# Mutations in a minibinder against Mini-ribonuclease 3

The target is Mini-ribonuclease 3: MADYEQMNGIALAYIGDAIYEVYVRKHLLDKGMTKPNKLHKRATHYVSAKAQAALISQMEEQNLLTDEEKEYFRRGRNAKSYTSAKNTSVVTYRISTGFEALFGYLYLSGKKDRLDELSAWCIKTVEEGY

The starting binder is: MTFEEKANRVMRFFDYLVERGLLDDLSEAEERTLERVFRDAAGEDAERREAGVRELARILLRQYERAQQ

The two are predicted to dock like this:
Amino acid sequence: MADYEQMNGIALAYIGDAIYEVYVRKHLLDKGMTKPNKLHKRATHYVSAKAQAALISQMEEQNLLTDEEKEYFRRGRNAKSYTSAKNTSVVTYRISTGFEALFGYLYLSGKKDRLDELSAWCIKTVEEGY
Amino acid sequence: MTFEEKANRVMRFFDYLVERGLLDDLSEAEERTLERVFRDAAGEDAERREAGVRELARILLRQYERAQQ
């Protein structure tokens, strides 16, 4: 039995948050953005809860997610959290946790090609102005 | 009451229902409606955000009442 199948949505989101940010930061470095303050500030544009919620909305509109991917998104969205709504609405935070749980699932289940594909799509979509 | 205050109250009710397993058996149609409502509530249009939170509250109340039967 695979470990990720038994993980709750918060645990999946924990790793997914880190994984997606690695893709974003590598992308920015590849574009030649090397100043630390600008890297951090620019990365926030891609990884913020608001950005992630917008990306989920676009994925739904374009029917990009499989049924299994939707299930792992829902696991993160539905996970209980007591400490989350600091700089964004609780609803937006819930969706961003679902986004992160989806990425946690893709990483832990070994779906590297899909993870690469969705990350690239997310980055492109942010840059095009969702 | 601000949008964020309304959303916080509705999400506490959401958490309450999740904790009791009352959202575990949503139909496919109900899940699609919930996804649309979350999307609207998280969007940029103020009227859609407020309408989305109201609709979310309505869905949650309906699930709560269903469980009381």

The structures and binding effects described here, however plausible, are computed predictions and have not been measured.

1. R39→I, in the binder's second helix, makes the modelled interaction much stronger. Arginine touches target S57 and forms a salt bridge with E60; isoleucine gives up the bridge but rests against both. Binder A42 gains a backbone hydrogen bond to target T92, and binder E35 no longer sits close to the like-charged E60, which together may outweigh the lost bridge. I39 is carried forward.

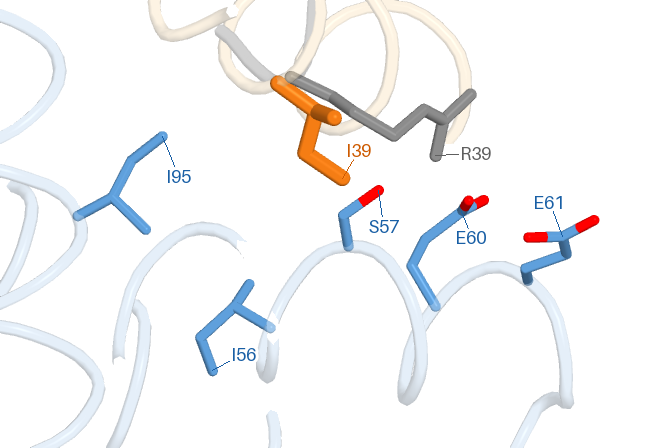
R39→I near target S57 and E60, with the old side chain gray, the new one orange and target residues blue. These views use one predicted model apiece and draw its polar contacts as dashes; a bond that most other predictions lack is treated as absent in the text.

2. E35→L, a turn earlier on that helix, is expected to hurt badly. The glutamate pairs with target R74, which leucine cannot do, and the variant has no reliable placement on the target. A greasy side chain probably suits this highly charged patch poorly.

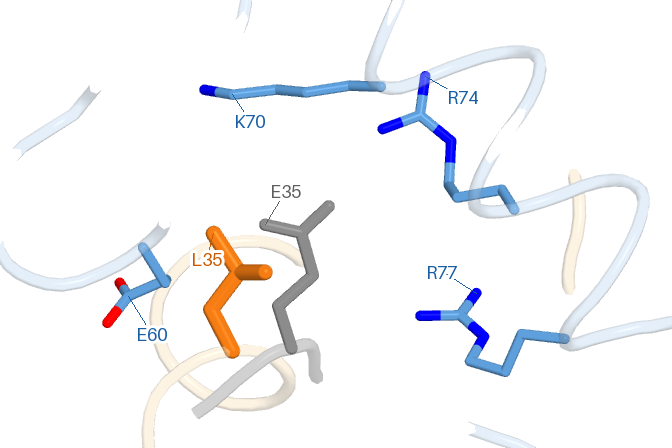
E35→L laid onto the earlier pose, with target E60, R74 and R77.

3. With D15→G in the first helix, the modelled interaction gets much weaker. Aspartate lies against target K80 and bridges to R94, whereas the glycine variant finds no convincing binding mode. Glycine removes the charge and also tends to loosen helices, and either could contribute.

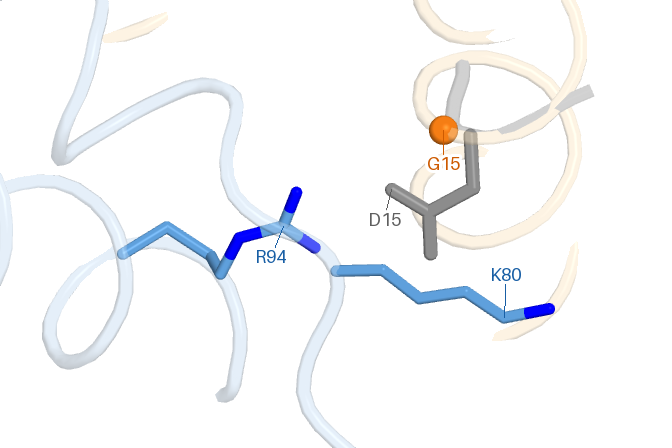
D15→G laid onto the earlier pose, with target K80 and R94.

4. E35→L/E44→D is predicted to weaken the interaction greatly. Binder E35 bridges to target R74, and E44, in a loop, to target K50; the new contacts are too uncertain to read. E35→L does similar harm alone, so this step says little about the shorter acid.

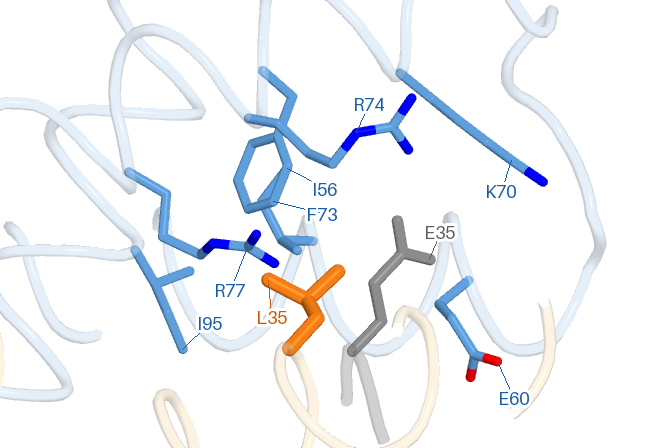
E35→L overlaid on the earlier pose, among target E60, F73, R74 and R77.

5. D15→E/I39→S is expected to hurt a great deal. One mutation lengthens the acid paired with target R94, and the other shrinks the side chain lying on target S57 and E60. No dependable complex emerges, and the two effects cannot be separated.

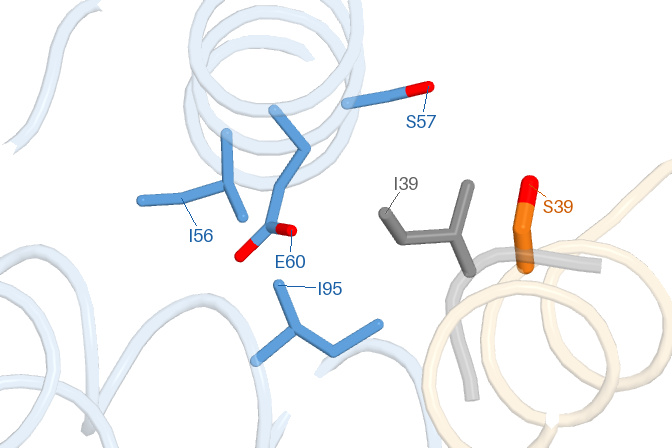
I39→S beside target I56, S57, E60 and I95.

6. The modelled interaction gets weaker with M11→L, in the first helix. Methionine reaches target V90, V91 and R94, while leucine keeps only the valines. New contacts from binder N8 to target V90 and binder L34 to target R77 do not compensate. The longer, flexible methionine seems to fit this surface better.

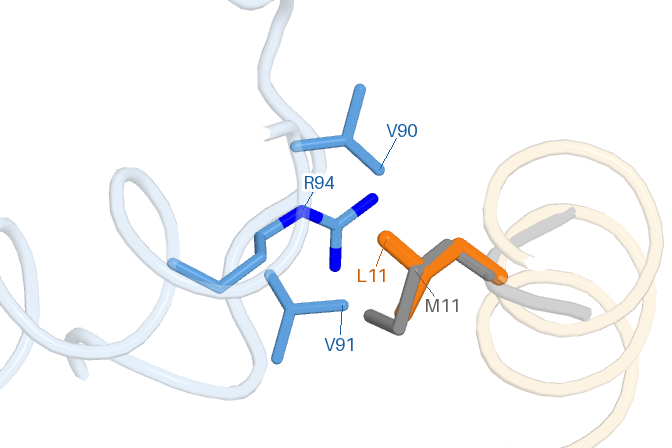
M11→L with target V90, V91 and R94.

7. A7→I/Q68→M is expected to hurt. In the first helix, isoleucine settles against target V90 and V91, which alanine only grazes. Binder position 68, in the third helix, makes no lasting contact either way. The contacts do not explain the loss.

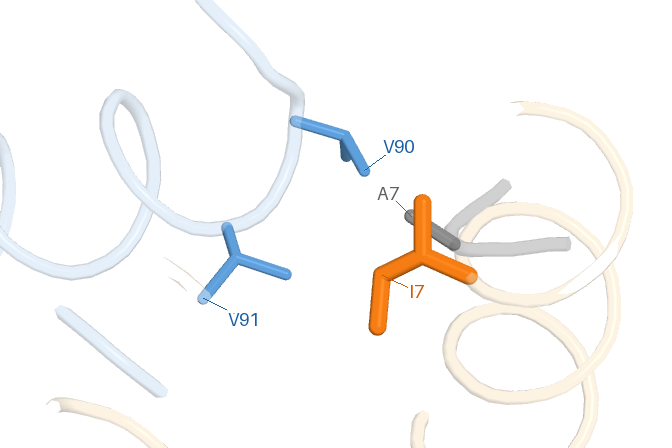
A7→I beside target V90 and V91.

8. V37→A/E44→D strengthens the modelled interaction, and both mutations join I39 in the best design so far. Binder position 37, in the second helix, stays off the target, while D44 keeps the salt bridge to target K50 with less packing. Binder E35 gains a bridge to target R77, and binder A42 loses its touch on V91 and its hydrogen bond to T92. This mixed exchange offers no clear cause, and neither mutation can be credited alone.

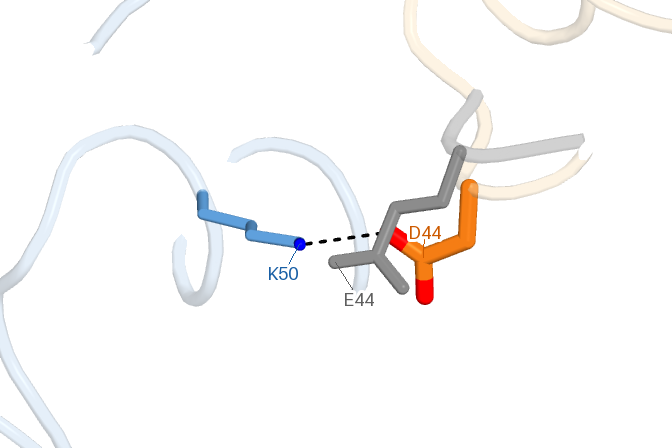
E44→D with target K50.

9. D15→N leaves the modelled interaction weaker. Asparagine touches target K80 and hydrogen-bonds to R94, but the salt bridge to R94 is gone. Because the amide is nearly the same size as the acid, the comparison suggests that the negative charge itself matters here.

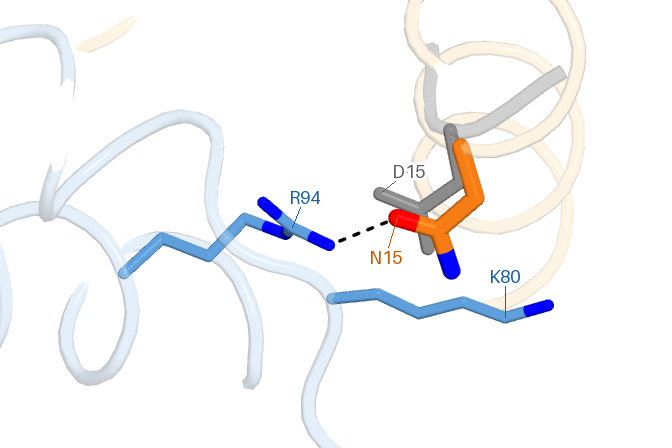
D15→N with target K80 and R94.

10. After V18→Q/E31→S, the modelled interaction is essentially unchanged. In the first helix, valine simply touches target N78, whereas glutamine adds hydrogen bonds to its side chain and backbone. In the second, serine gives up the glutamate's salt bridges to target R74 and R77. A gain and a loss may be cancelling, and the pair is not kept.

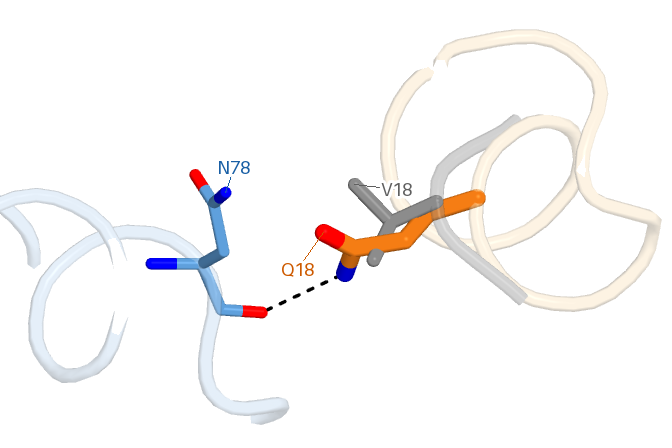
V18→Q with target N78.

11. F14→Y, in the first helix, is expected to hurt. Phenylalanine lies against target N78 and R94; tyrosine stays on N78 and hydrogen-bonds to it and to R77, but leaves R94. The new bonds may not repay the lost packing and the cost of taking a hydroxyl out of water.

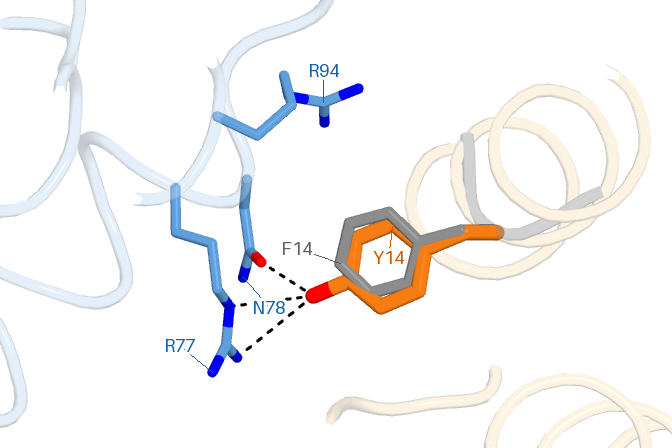
F14→Y among target R77, N78 and R94.

12. E19→K/F38→Y makes the modelled interaction far weaker, with no trustworthy arrangement of the complex. Binder E19, in the first helix, has no persistent contact at this stage, while F38, in the second, nestles among target R77, V91 and I95. A hydroxyl may be unwelcome in that largely nonpolar spot, though the charge reversal could also hurt near so basic a surface.

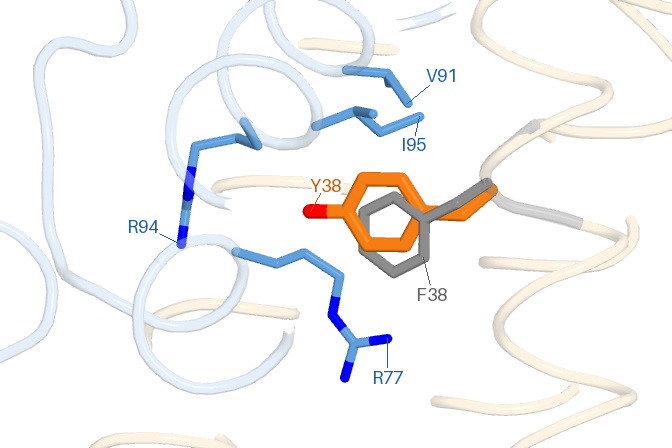
F38→Y among target R77, V91, R94 and I95.

13. E35→A/A41→G, both in the second helix, is expected to hurt severely. Beforehand, E35 touches target F73 and bridges to R77, and A41 rests on target V91. Neither smaller replacement holds a contact, and the binder adopts a different pose. The original side chains may help position this helix, though their shares are unresolved.

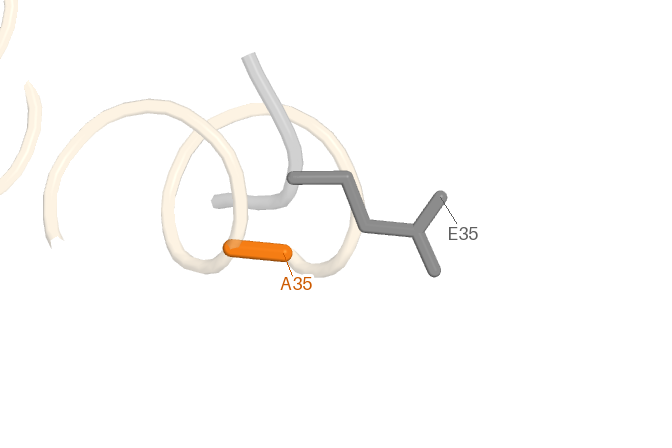
E35→A, with the old binder laid onto the new pose.

14. With V18→Q/I39→N the modelled interaction gets stronger, and both are carried forward. Q18 keeps the contact with target N78 and adds a hydrogen bond to its backbone. N39 stays on target S57 but leaves E60, which binder E35 now touches, giving up its bridge to target R77. The glutamine's bond echoes step 10 and is a plausible contributor, but neither mutation is tested alone.

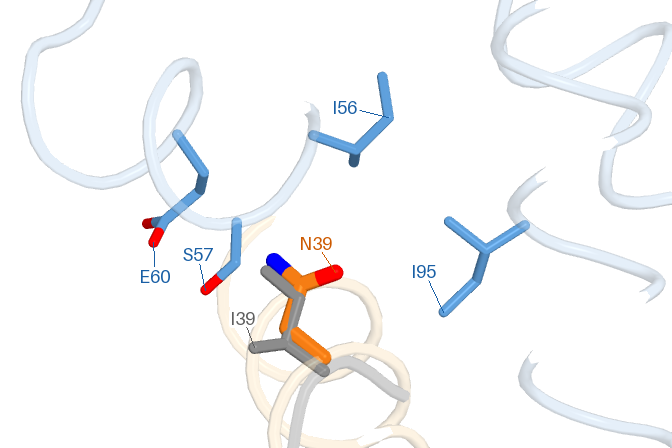
I39→N near target I56, S57, E60 and I95.

15. N8→L/L56→Y weakens the modelled interaction sharply. In the first helix, N8 only brushes target V90, whereas leucine meets target Y82, as do binder R12 and D15. Binder position 56, in the third helix, remains out of contact. Meanwhile binder M11, Q18 and R36 lose contacts with target V91, N78 and E60 respectively, and binder E35 faces repulsion from E60. Engaging Y82 appears to come at the expense of more useful interactions.

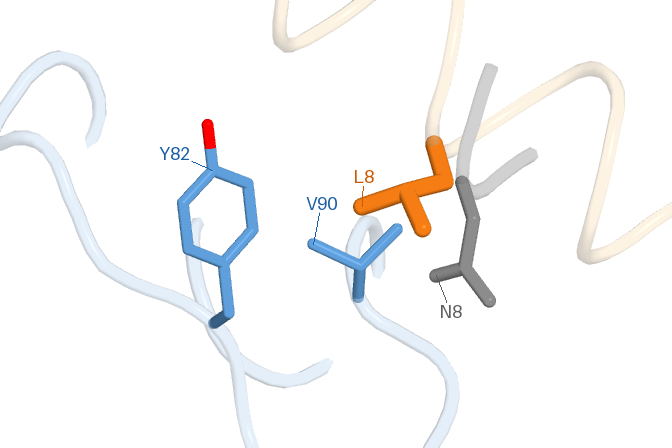
N8→L with target Y82 and V90.

16. N8→Y/A41→W is expected to hurt greatly, and the binder can no longer be placed with confidence. N8 is marginal to the interface, but A41 sits directly against target V91, where there is probably no room for tryptophan. The tyrosine may share the blame.

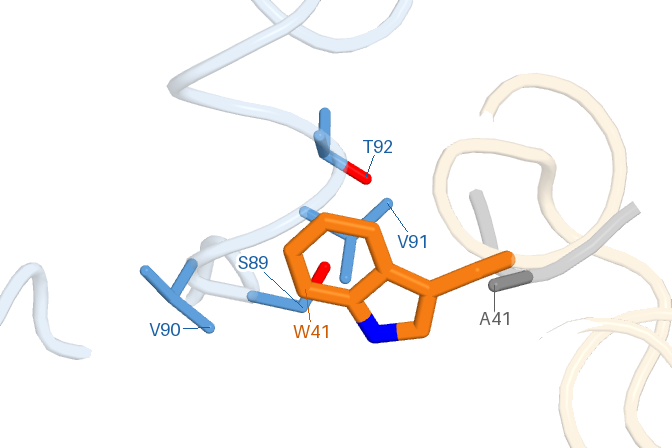
A41→W laid onto the earlier pose, with target S89, V90, V91 and T92.

17. For N8→Y/F14→Q, the modelled interaction is much weaker and the docking uncertain. Glutamine removes the ring that lies on target N78, while tyrosine adds bulk near target V90. Losing the ring is a reasonable suspect, but N8→Y is common to this step and the previous one and cannot be cleared.

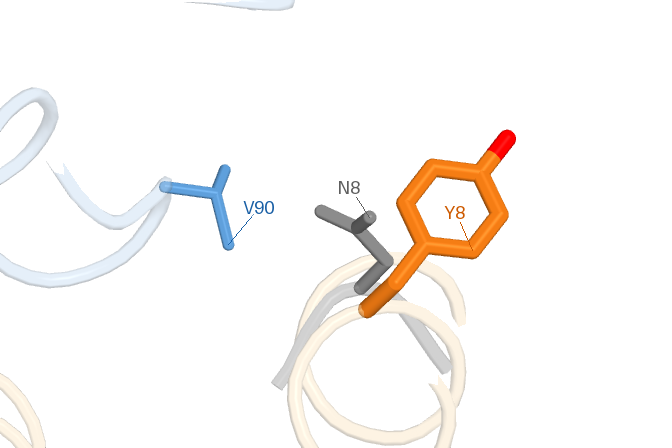
N8→Y laid onto the earlier pose, beside target V90.

18. F14→R/Q18→V is predicted to make the interaction far weaker, leaving no well-defined complex. Both binder positions contact target N78. Valine cannot make the glutamine's hydrogen bond, but earlier designs tolerate it, so suspicion falls more on arginine, which would bring a positive charge near target R77 and R94.

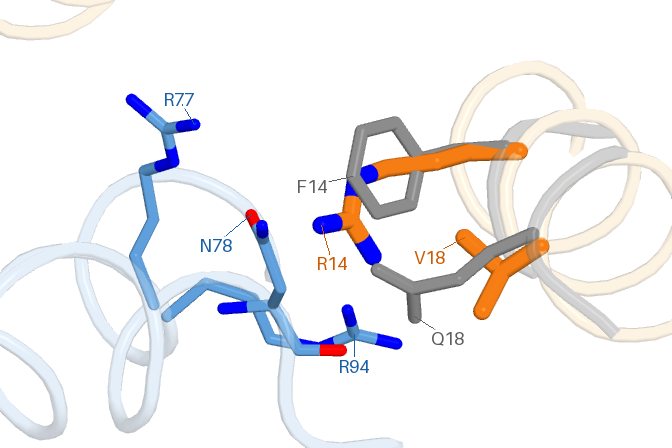
F14→R/Q18→V laid onto the earlier pose, with target R77, N78 and R94.

19. M11→D is expected to hurt badly. Aspartate still touches target V90 and R94, and even adds a salt bridge to R94 and a hydrogen bond to S81, but it loses V91. The pose shifts, breaking binder Q18's bond to the target N78 backbone and binder E35's contact with E60. As in step 6, methionine's nonpolar reach across the whole patch seems to be what counts.

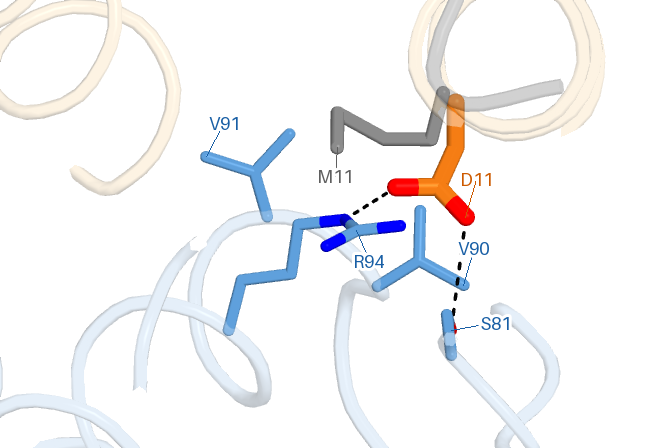
M11→D with target S81, V90, V91 and R94.

The best design overall comes from step 14. It carries V18→Q/V37→A/R39→N/E44→D, its interface is predicted with confidence, and its modelled interaction is much stronger than that of the starting binder.

Its sequence is: MTFEEKANRVMRFFDYLQERGLLDDLSEAEERTLERAFNDAAGDDAERREAGVRELARILLRQYERAQQ

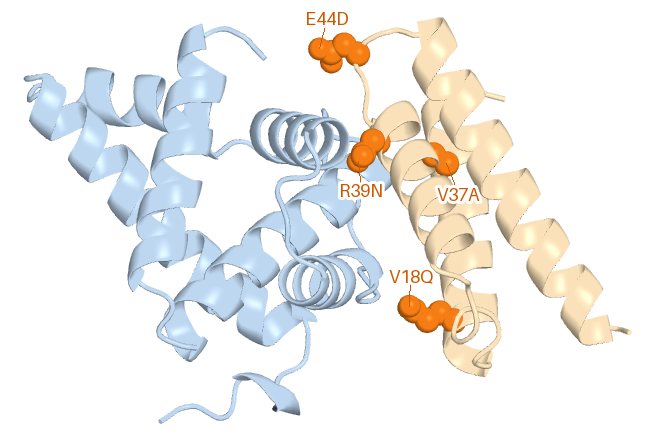
The final complex, with the target pale blue, the binder pale orange and side chains that differ from the start as orange spheres.

On the binder's first helix, the predictions favor methionine at 11 spanning target V90, V91 and R94, phenylalanine at 14 against N78, and aspartate at 15 paired with R94. Glutamine at 18, bonded to the target's N78 backbone, also looks useful, although it appears only alongside other mutations.

On the second helix, they favor keeping phenylalanine at 38 among target R77, V91 and I95, and small alanines at 41 and 42 against V91 and T92; this rests on contacts and paired mutations, and 42 is never varied. Position 39, beside target S57, does better with isoleucine than arginine and also accommodates asparagine. Glutamate is preferred at 35, even though its partner changes between designs. Salt bridges complete the interface, from binder E31 to target R74 and R77, E19 to K80, R36 to E60 and D44 to K50.

The predictions argue against removing the acids at binder positions 15 and 35, shortening 11 or making 14 more polar and, less certainly, against a hydroxyl at 38 or bulk at 8 and 41. An added hydrogen bond or salt bridge is not expected to help when it displaces the packing around target V91 and R94.